# Shaping a minibinder for a LuxR family regulator

The target is a LuxR family transcriptional regulator from Mycobacteriales, possibly a single domain of it: MSITFDHEDELRTTPSVVPGRPALSSREIEVLLAWLASDSKVEVGQRLYISPGTVNTHLARIRDKYAAVGRPAPTKAALVVRALQDALIGIDDL

The starting design is a minibinder of 83 residues: PTVYERKMAKFSRRLDRANRDFAEEKSAQLGAVADLPDEPLDPDADGSVYSRIENRLFRRLLRRARRIADRVMNAPDGEDDDQ

Predicted starting complex, target first:
Amino acid sequence: MSITFDHEDELRTTPSVVPGRPALSSREIEVLLAWLASDSKVEVGQRLYISPGTVNTHLARIRDKYAAVGRPAPTKAALVVRALQDALIGIDDL
Amino acid sequence: PTVYERKMAKFSRRLDRANRDFAEEKSAQLGAVADLPDEPLDPDADGSVYSRIENRLFRRLLRRARRIADRVMNAPDGEDDDQ
Repeated sequence: MSITFDHEDELRTTPSVVPGRPALSSREIEVLLAWLASDSKVEVGQRLYISPGTVNTHLARIRDKYAAVGRPAPTKAALVVRALQDALIGIDDL
Repeated sequence: PTVYERKMAKFSRRLDRANRDFAEEKSAQLGAVADLPDEPLDPDADGSVYSRIENRLFRRLLRRARRIADRVMNAPDGEDDDQ
């Protein structure tokens, strides 16, 4: 007759299907992928028909969303790591 | 967990390590240029020291990520168990 805690405080919440994944919009994903494939924000803007300032605004929002889930990505290199981890790009895209 | 899930978790952990190594290397290289006054901070600026350091380290990270993927995803069953 012993109490085991492995069953008594069942957390009804299960981990989300994609734990720690930021909620990026389709536009944010599009900007992110173009940025990872480009050498400059001007190039991204030309590809997506937006200004470099708008590109910066989207990248800042993307970085904020990653930081909000505890996975900060302050640099382009960190963003590549996050995109690979989240299956937003595959190894063949590198 | 499935074999696929274990490989993805290992890939993710090795990418986290590569990202930390990159951040340490970037800090070291930027520290080496801390004596340069008024260096442009715009990473798109032509020829800036910050842009050159970032682009070089980014390409090194990409090569390392490809090696990690090859090792993890193409390993035989049970070869590289990190559990």

The site centres on a helical stretch of the target, where nonpolar Ala77, Ala78, Val80, Val81 and Leu84 lie among polar Lys76, Arg82 and Gln85. The binder's helix 1 runs along the side bearing target Val81 and Gln85, while helix 2 reaches from target Lys76 to Ile91 and Leu94. The loop between the binder's helices meets target Lys41.

The structures here are computed, and every statement about binding is inferred from them, with nothing measured. Each variant makes one swap in the running best and is compared with it. Residues belong to the binder unless marked as the target's.

## Along the two helices

What comes of changing glutamate 54 to tryptophan? The result is a large predicted loss. Glu54, in helix 2, only grazes target Thr75 and Lys76. With Trp54 the binder cannot be placed reliably, so there are no new contacts to read, though the bulky ring may fit poorly at this polar edge.

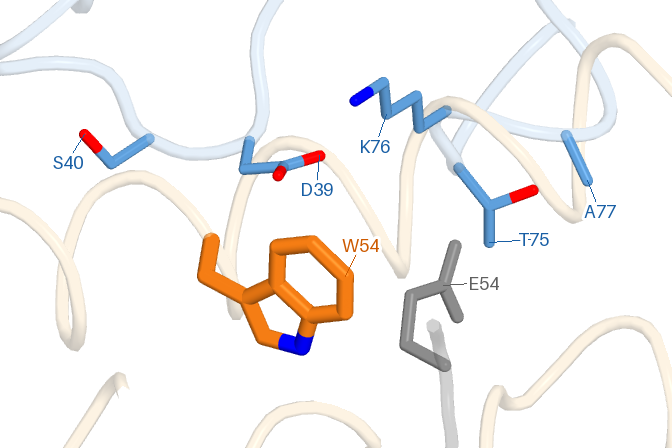
Glutamate 54 to tryptophan is laid onto the earlier pose, with the old side chain gray, the new one orange, and target Asp39, Ser40, Thr75, Lys76 and Ala77 blue. Here and below, any dashes link polar atoms that lie close in one sampled model; the text goes by what most predictions agree on, which may be fewer bonds.

How does swapping phenylalanine 58 to tyrosine fare? The calculation strongly favors it, and it becomes the running best. Phe58, in helix 2, rests against target Lys76, Ala77 and Val80. Tyr58 keeps that packing and also reaches target Leu36, hydrogen bonding to its backbone. The added hydroxyl probably anchors a ring that already fits. Farther along, Arg66 gains a hydrogen bond to the backbone of target Ile91.

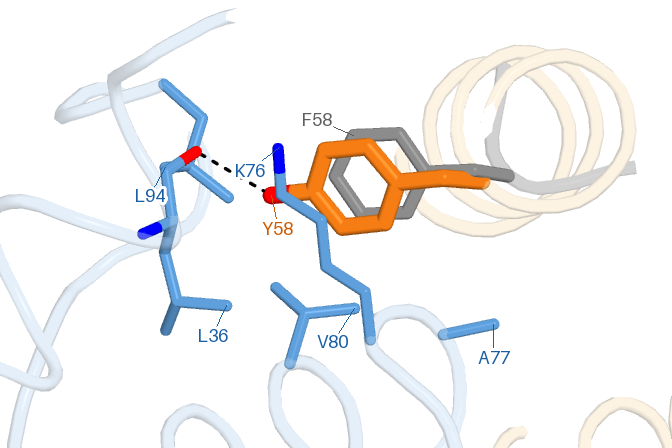
Phenylalanine 58 to tyrosine is shown among target Leu36, Lys76, Ala77, Val80 and Leu94.

What about alanine 69 to tyrosine, later in the same helix? This is a predicted gain and is carried forward. Ala69 scarcely reaches target Ile91, whereas Tyr69 lies against it. The larger side chain likely covers nonpolar surface that a methyl group leaves open.

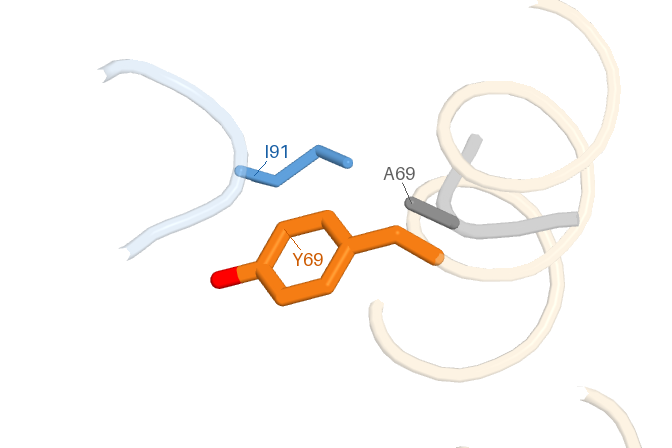
Alanine 69 to tyrosine appears beside target Ile91.

Does changing arginine 59 to phenylalanine matter? It is predicted to be harmless but no improvement, so Arg59 stays. Neither side chain keeps a steady hold on the target from this helix 2 position. Elsewhere, Leu15 gains contact with target Val81 while Tyr58 loses its packing against target Leu36.

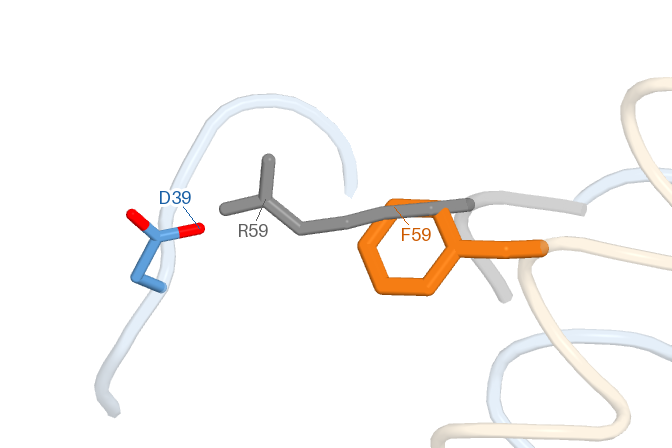
Arginine 59 to phenylalanine is drawn with target Asp39.

In helix 1, what follows from leucine 15 to valine? The variant is a far poorer predicted binder. Leu15 leans on target Leu84, but the shorter Val15 meets target Val81 instead, and the binder shifts. Ser12 loses its backbone hydrogen bond to target Gln85, and Asp16 loses its bonds to target Arg82 and Gln85. New contact between Asn55 and target Asp39 apparently cannot compensate. Leucine's reach may keep helix 1 aligned with its polar partners.

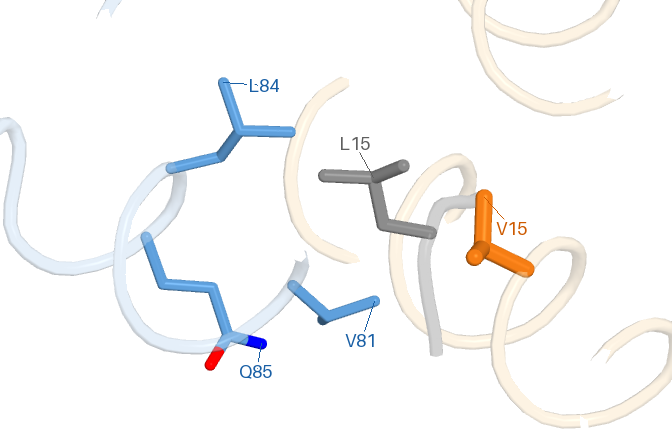
Leucine 15 to valine is shown with target Val81, Leu84 and Gln85.

And serine 12 to threonine, a turn earlier? The calculation strongly disfavors this swap. Ser12 hydrogen bonds to target Gln85 through both backbone and side chain. Thr12 retains the backbone bond, but its side chain merely rests against the glutamine. The extra methyl group may stop the hydroxyl from pointing toward its partner.

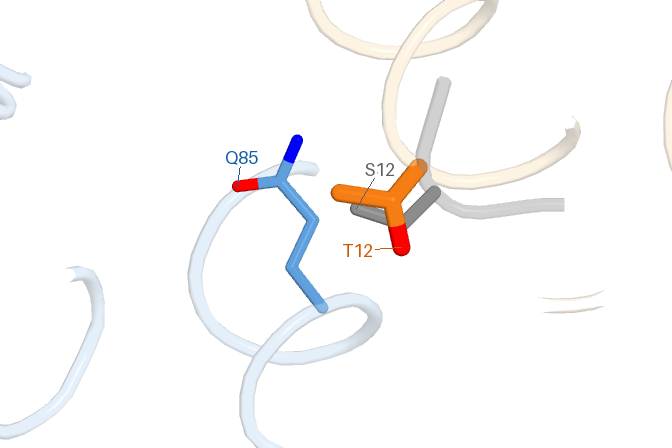
Serine 12 to threonine appears next to target Gln85.

## The loop and helix 2

What happens on changing proline 40 to glutamate in the loop? The swap is predicted to be helpful and joins the running best. Neither residue has a lasting target contact, so the effect seems indirect. Pro43 and Asp44 gain backbone hydrogen bonds to target Lys41 and Asn56, respectively. Asp44 gives up its salt bridge to target Lys41, and Tyr58 its contact with target Ala77. Removing proline's rigid ring may let the loop settle differently.

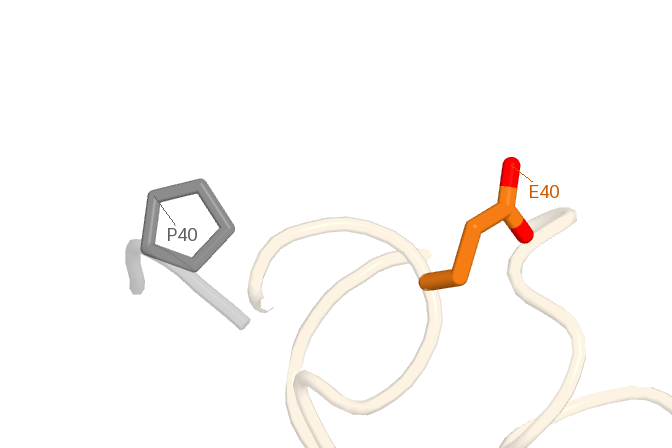
Proline 40 to glutamate is shown with the old binder laid onto the new pose and no target residue near enough to draw.

How does glutamate 54 to lysine turn out? It brings a large predicted loss. In the running best, Glu54 sits against target Lys76 and hydrogen bonds to its backbone. Lys54 only brushes target Trp35, and the backbone bonds from Pro43 and Asp44 disappear. A carboxylate can accept a hydrogen bond from a backbone NH and suits a positive neighbour. Neither lysine nor tryptophan offers this, which may explain both results.

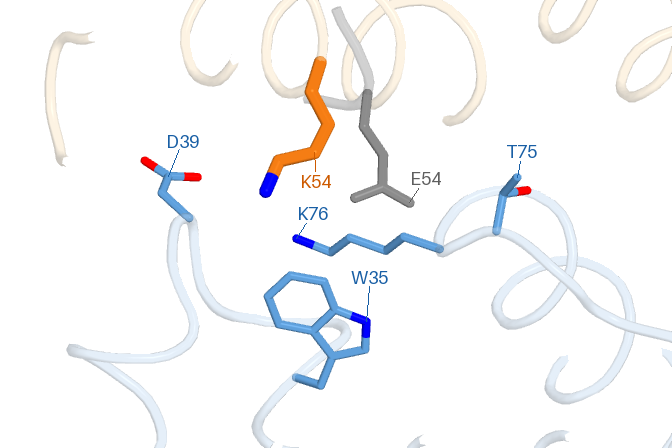
Glutamate 54 to lysine is drawn with target Trp35, Asp39, Thr75 and Lys76.

What is the effect of tyrosine 58 to isoleucine? This swap is predicted to be very harmful. Ile58 touches target Lys76 and Ala77 but loses the hydrogen bond to target Leu36, along with packing against that residue and target Val80. The loop also loses backbone bonds, although Asp44 regains its salt bridge. Isoleucine has no hydrogen bond donor and seems too short to span this patch.

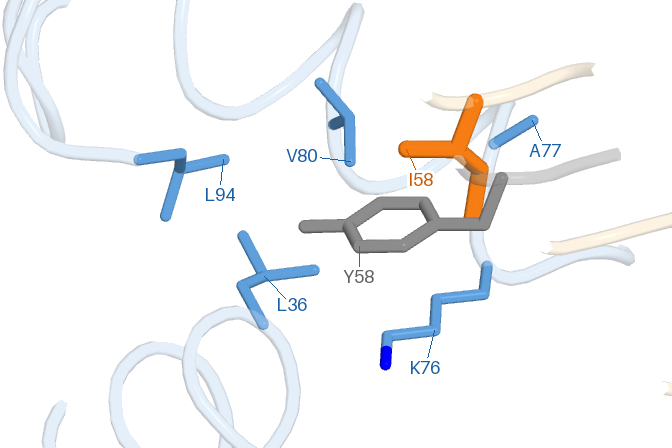
Tyrosine 58 to isoleucine appears among target Leu36, Lys76, Ala77 and Val80.

One turn on, what does leucine 62 to tryptophan do? It makes a much poorer predicted binder. Leu62 contacts both target Val80 and Leu94, while Trp62 keeps only the latter. Both side chains are hydrophobic, so shape is the likely cause: a broad, rigid ring may not fit where leucine does.

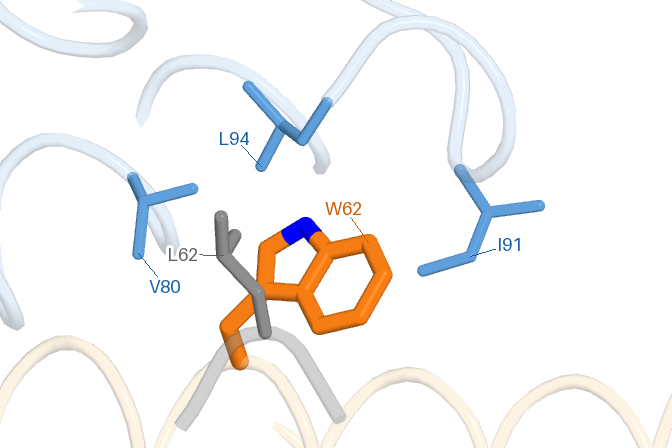
Leucine 62 to tryptophan is shown with target Val80, Ile91 and Leu94.

Where does tyrosine 58 to glutamine lead? The predicted loss is large. Gln58 preserves the hydrogen bond to the backbone of target Leu36, still contacts target Lys76 and Val80, and adds a hydrogen bond to that lysine. However, it no longer nestles against target Leu36, and Asp44 loses its backbone bond to target Asn56. Taken together, the variants at 58 suggest that ring and donor work best in combination.

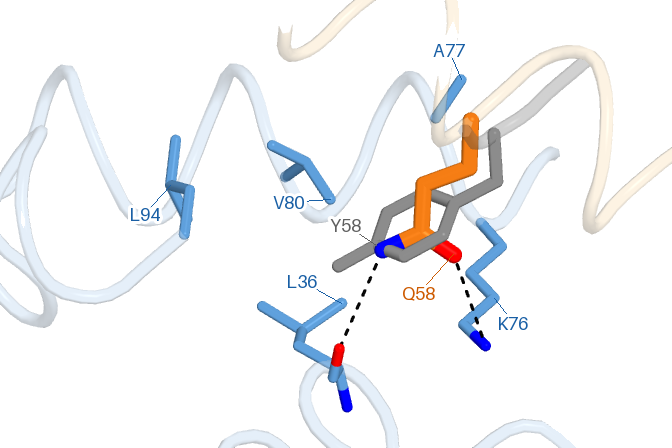
Tyrosine 58 to glutamine is drawn among target Leu36, Lys76, Ala77 and Val80.

Does alanine 65 to valine make a difference? The calculation is essentially neutral, and Ala65 remains. Alanine lightly touches target Leu84 and Ile91, and valine adds only a similarly faint contact with target Leu94. The extra bulk seems to find no snug fit, and contacts elsewhere are both gained and lost.

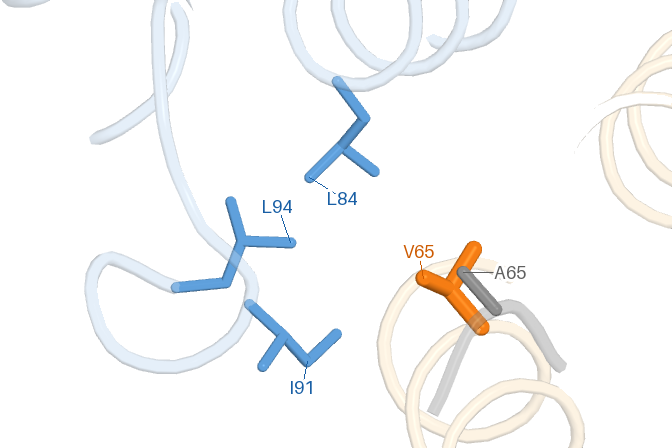
Alanine 65 to valine appears near target Leu84, Ile91 and Leu94.

## Around target Thr75 and Ala77

How does lysine 26 to phenylalanine play out in helix 1? The variant is a better predicted binder and becomes the running best. Both residues lie against target Thr75, but with Phe26 in place, Phe22 settles onto target Thr75 and Ala77, and Asn19 hydrogen bonds to the backbone of target Ala78. A ring may seat this part of the helix better than flexible lysine. That reading is tentative, since helix 2 loses some packing and the same gains accompany Val65 without benefit.

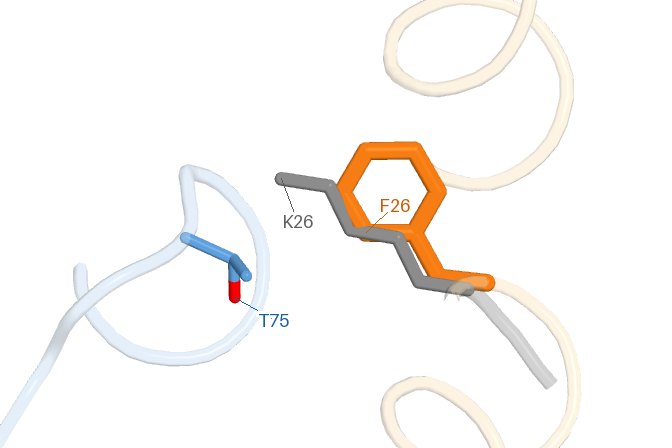
Lysine 26 to phenylalanine is shown beside target Thr75.

What of phenylalanine 22 to serine, a turn away? Predicted binding hardly changes, and Phe22 is kept. The ring covers target Thr75 and Ala77, whereas Ser22 just skims the alanine. Packing gained elsewhere, including Phe11 on target Leu84 and Leu61 on target Val81, may offset the difference.

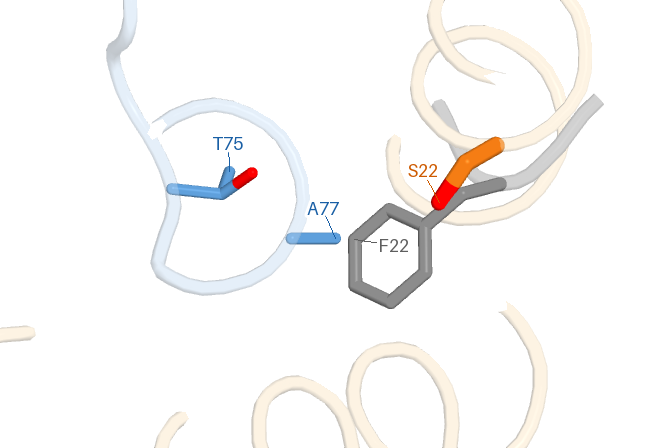
Phenylalanine 22 to serine is drawn with target Thr75 and Ala77.

Across in helix 2, how does leucine 61 to methionine compare? There is no clear predicted gain or loss, so the running best stands. Leu61 contacts target Ala77, and Met61 also reaches target Val81, while Phe22 loses its packing. Methionine, flexible and similar in size, probably does much the same nonpolar job.

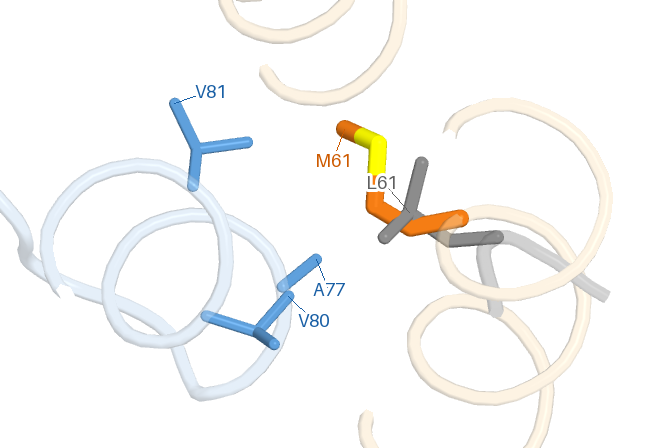
Leucine 61 to methionine appears with target Ala77, Val80 and Val81.

## The loop and the far end of helix 2

What results from aspartate 44 to glycine? The swap is predicted to be harmless, though it is not adopted. Asp44 rests against target Asn56 and bonds to it through its own backbone. Gly44 loses the packing but keeps the hydrogen bond, which needs no side chain and may be the more useful contact.

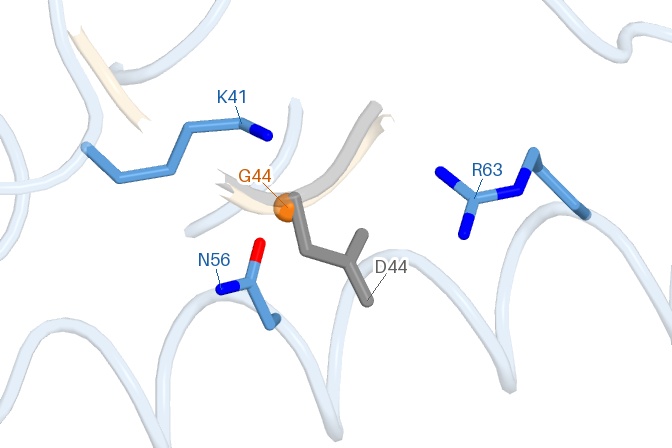
Aspartate 44 to glycine is shown with target Lys41, Asn56 and Arg63.

And aspartate 46 to leucine, in the same loop? This one is disfavored by the calculation. Asp46 tucks against target Ser40 and Lys41 and hydrogen bonds to the backbone of target Lys41 and Val42. Leu46 makes no stable contact. Here the side chain itself does the bonding, so the loss probably reflects leucine's lack of acceptor atoms.

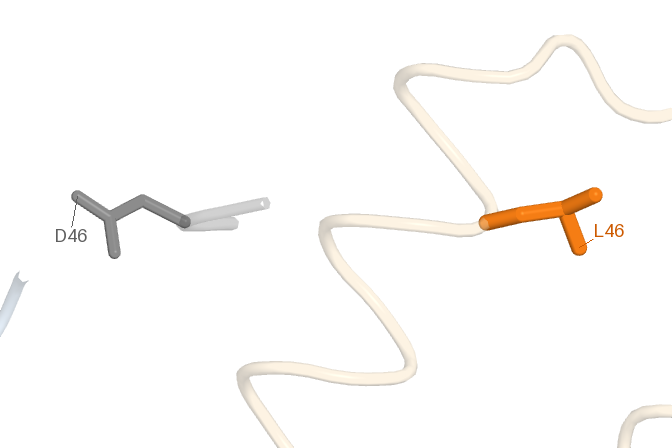
Aspartate 46 to leucine is shown with the old binder laid onto the new pose and no target residue within drawing range.

How does tyrosine 69 to phenylalanine fare? It is about as good a predicted binder, and Tyr69 stays. Either ring lies against target Ile91. This suggests that the advantage over alanine comes from the ring, with the hydroxyl contributing little, in contrast to position 58.

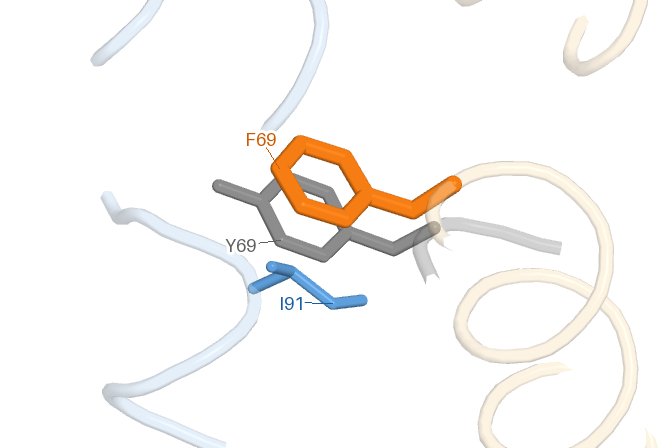
Tyrosine 69 to phenylalanine appears beside target Ile91.

## The whole interface

The best design overall combines phenylalanine 58 to tyrosine, alanine 69 to tyrosine, proline 40 to glutamate and lysine 26 to phenylalanine. It is a far better predicted binder than the start, and its interface is modelled with confidence.

Its sequence is: PTVYERKMAKFSRRLDRANRDFAEEFSAQLGAVADLPDEELDPDADGSVYSRIENRLYRRLLRRARRIYDRVMNAPDGEDDDQ

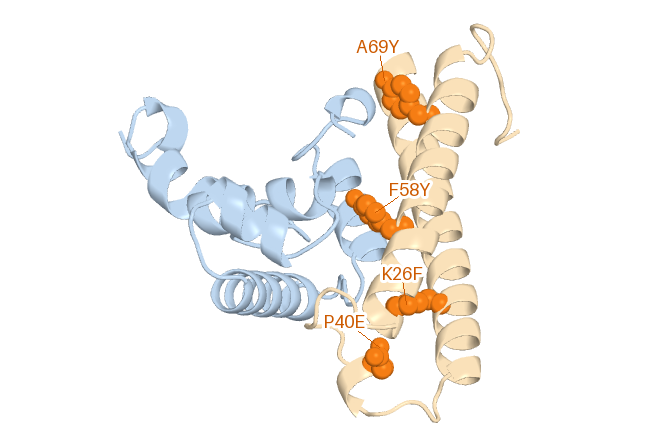
The final complex shows the target in pale blue and the binder in pale orange, with side chains that differ from the start as orange spheres.

On helix 2, the predictions favor tyrosine at 58, where a ring covers target Lys76 and Val80 and a hydroxyl reaches the backbone of target Leu36. They also favor glutamate at 54 for the backbone of target Lys76, leucine at 62 for target Val80, and an aromatic ring at 69 for target Ile91.

On helix 1, they favor serine at 12 for target Gln85 and leucine at 15 for target Leu84, an arrangement that preserves the salt bridge from Asp16 to target Arg82. Phenylalanine is preferred to lysine at 26, beside target Thr75. In the loop, they favor aspartate at 46 for the backbone of target Lys41 and Val42, and glutamate over proline at 40.

Positions 22, 44, 59, 61 and 65 each tolerate the one alternative tried. The predictions argue against tryptophan at 54 or 62, a positive charge at 54, branching next to the backbone at 12 or 15, a nonpolar side chain at 46, and losing either the ring or the hydroxyl at 58.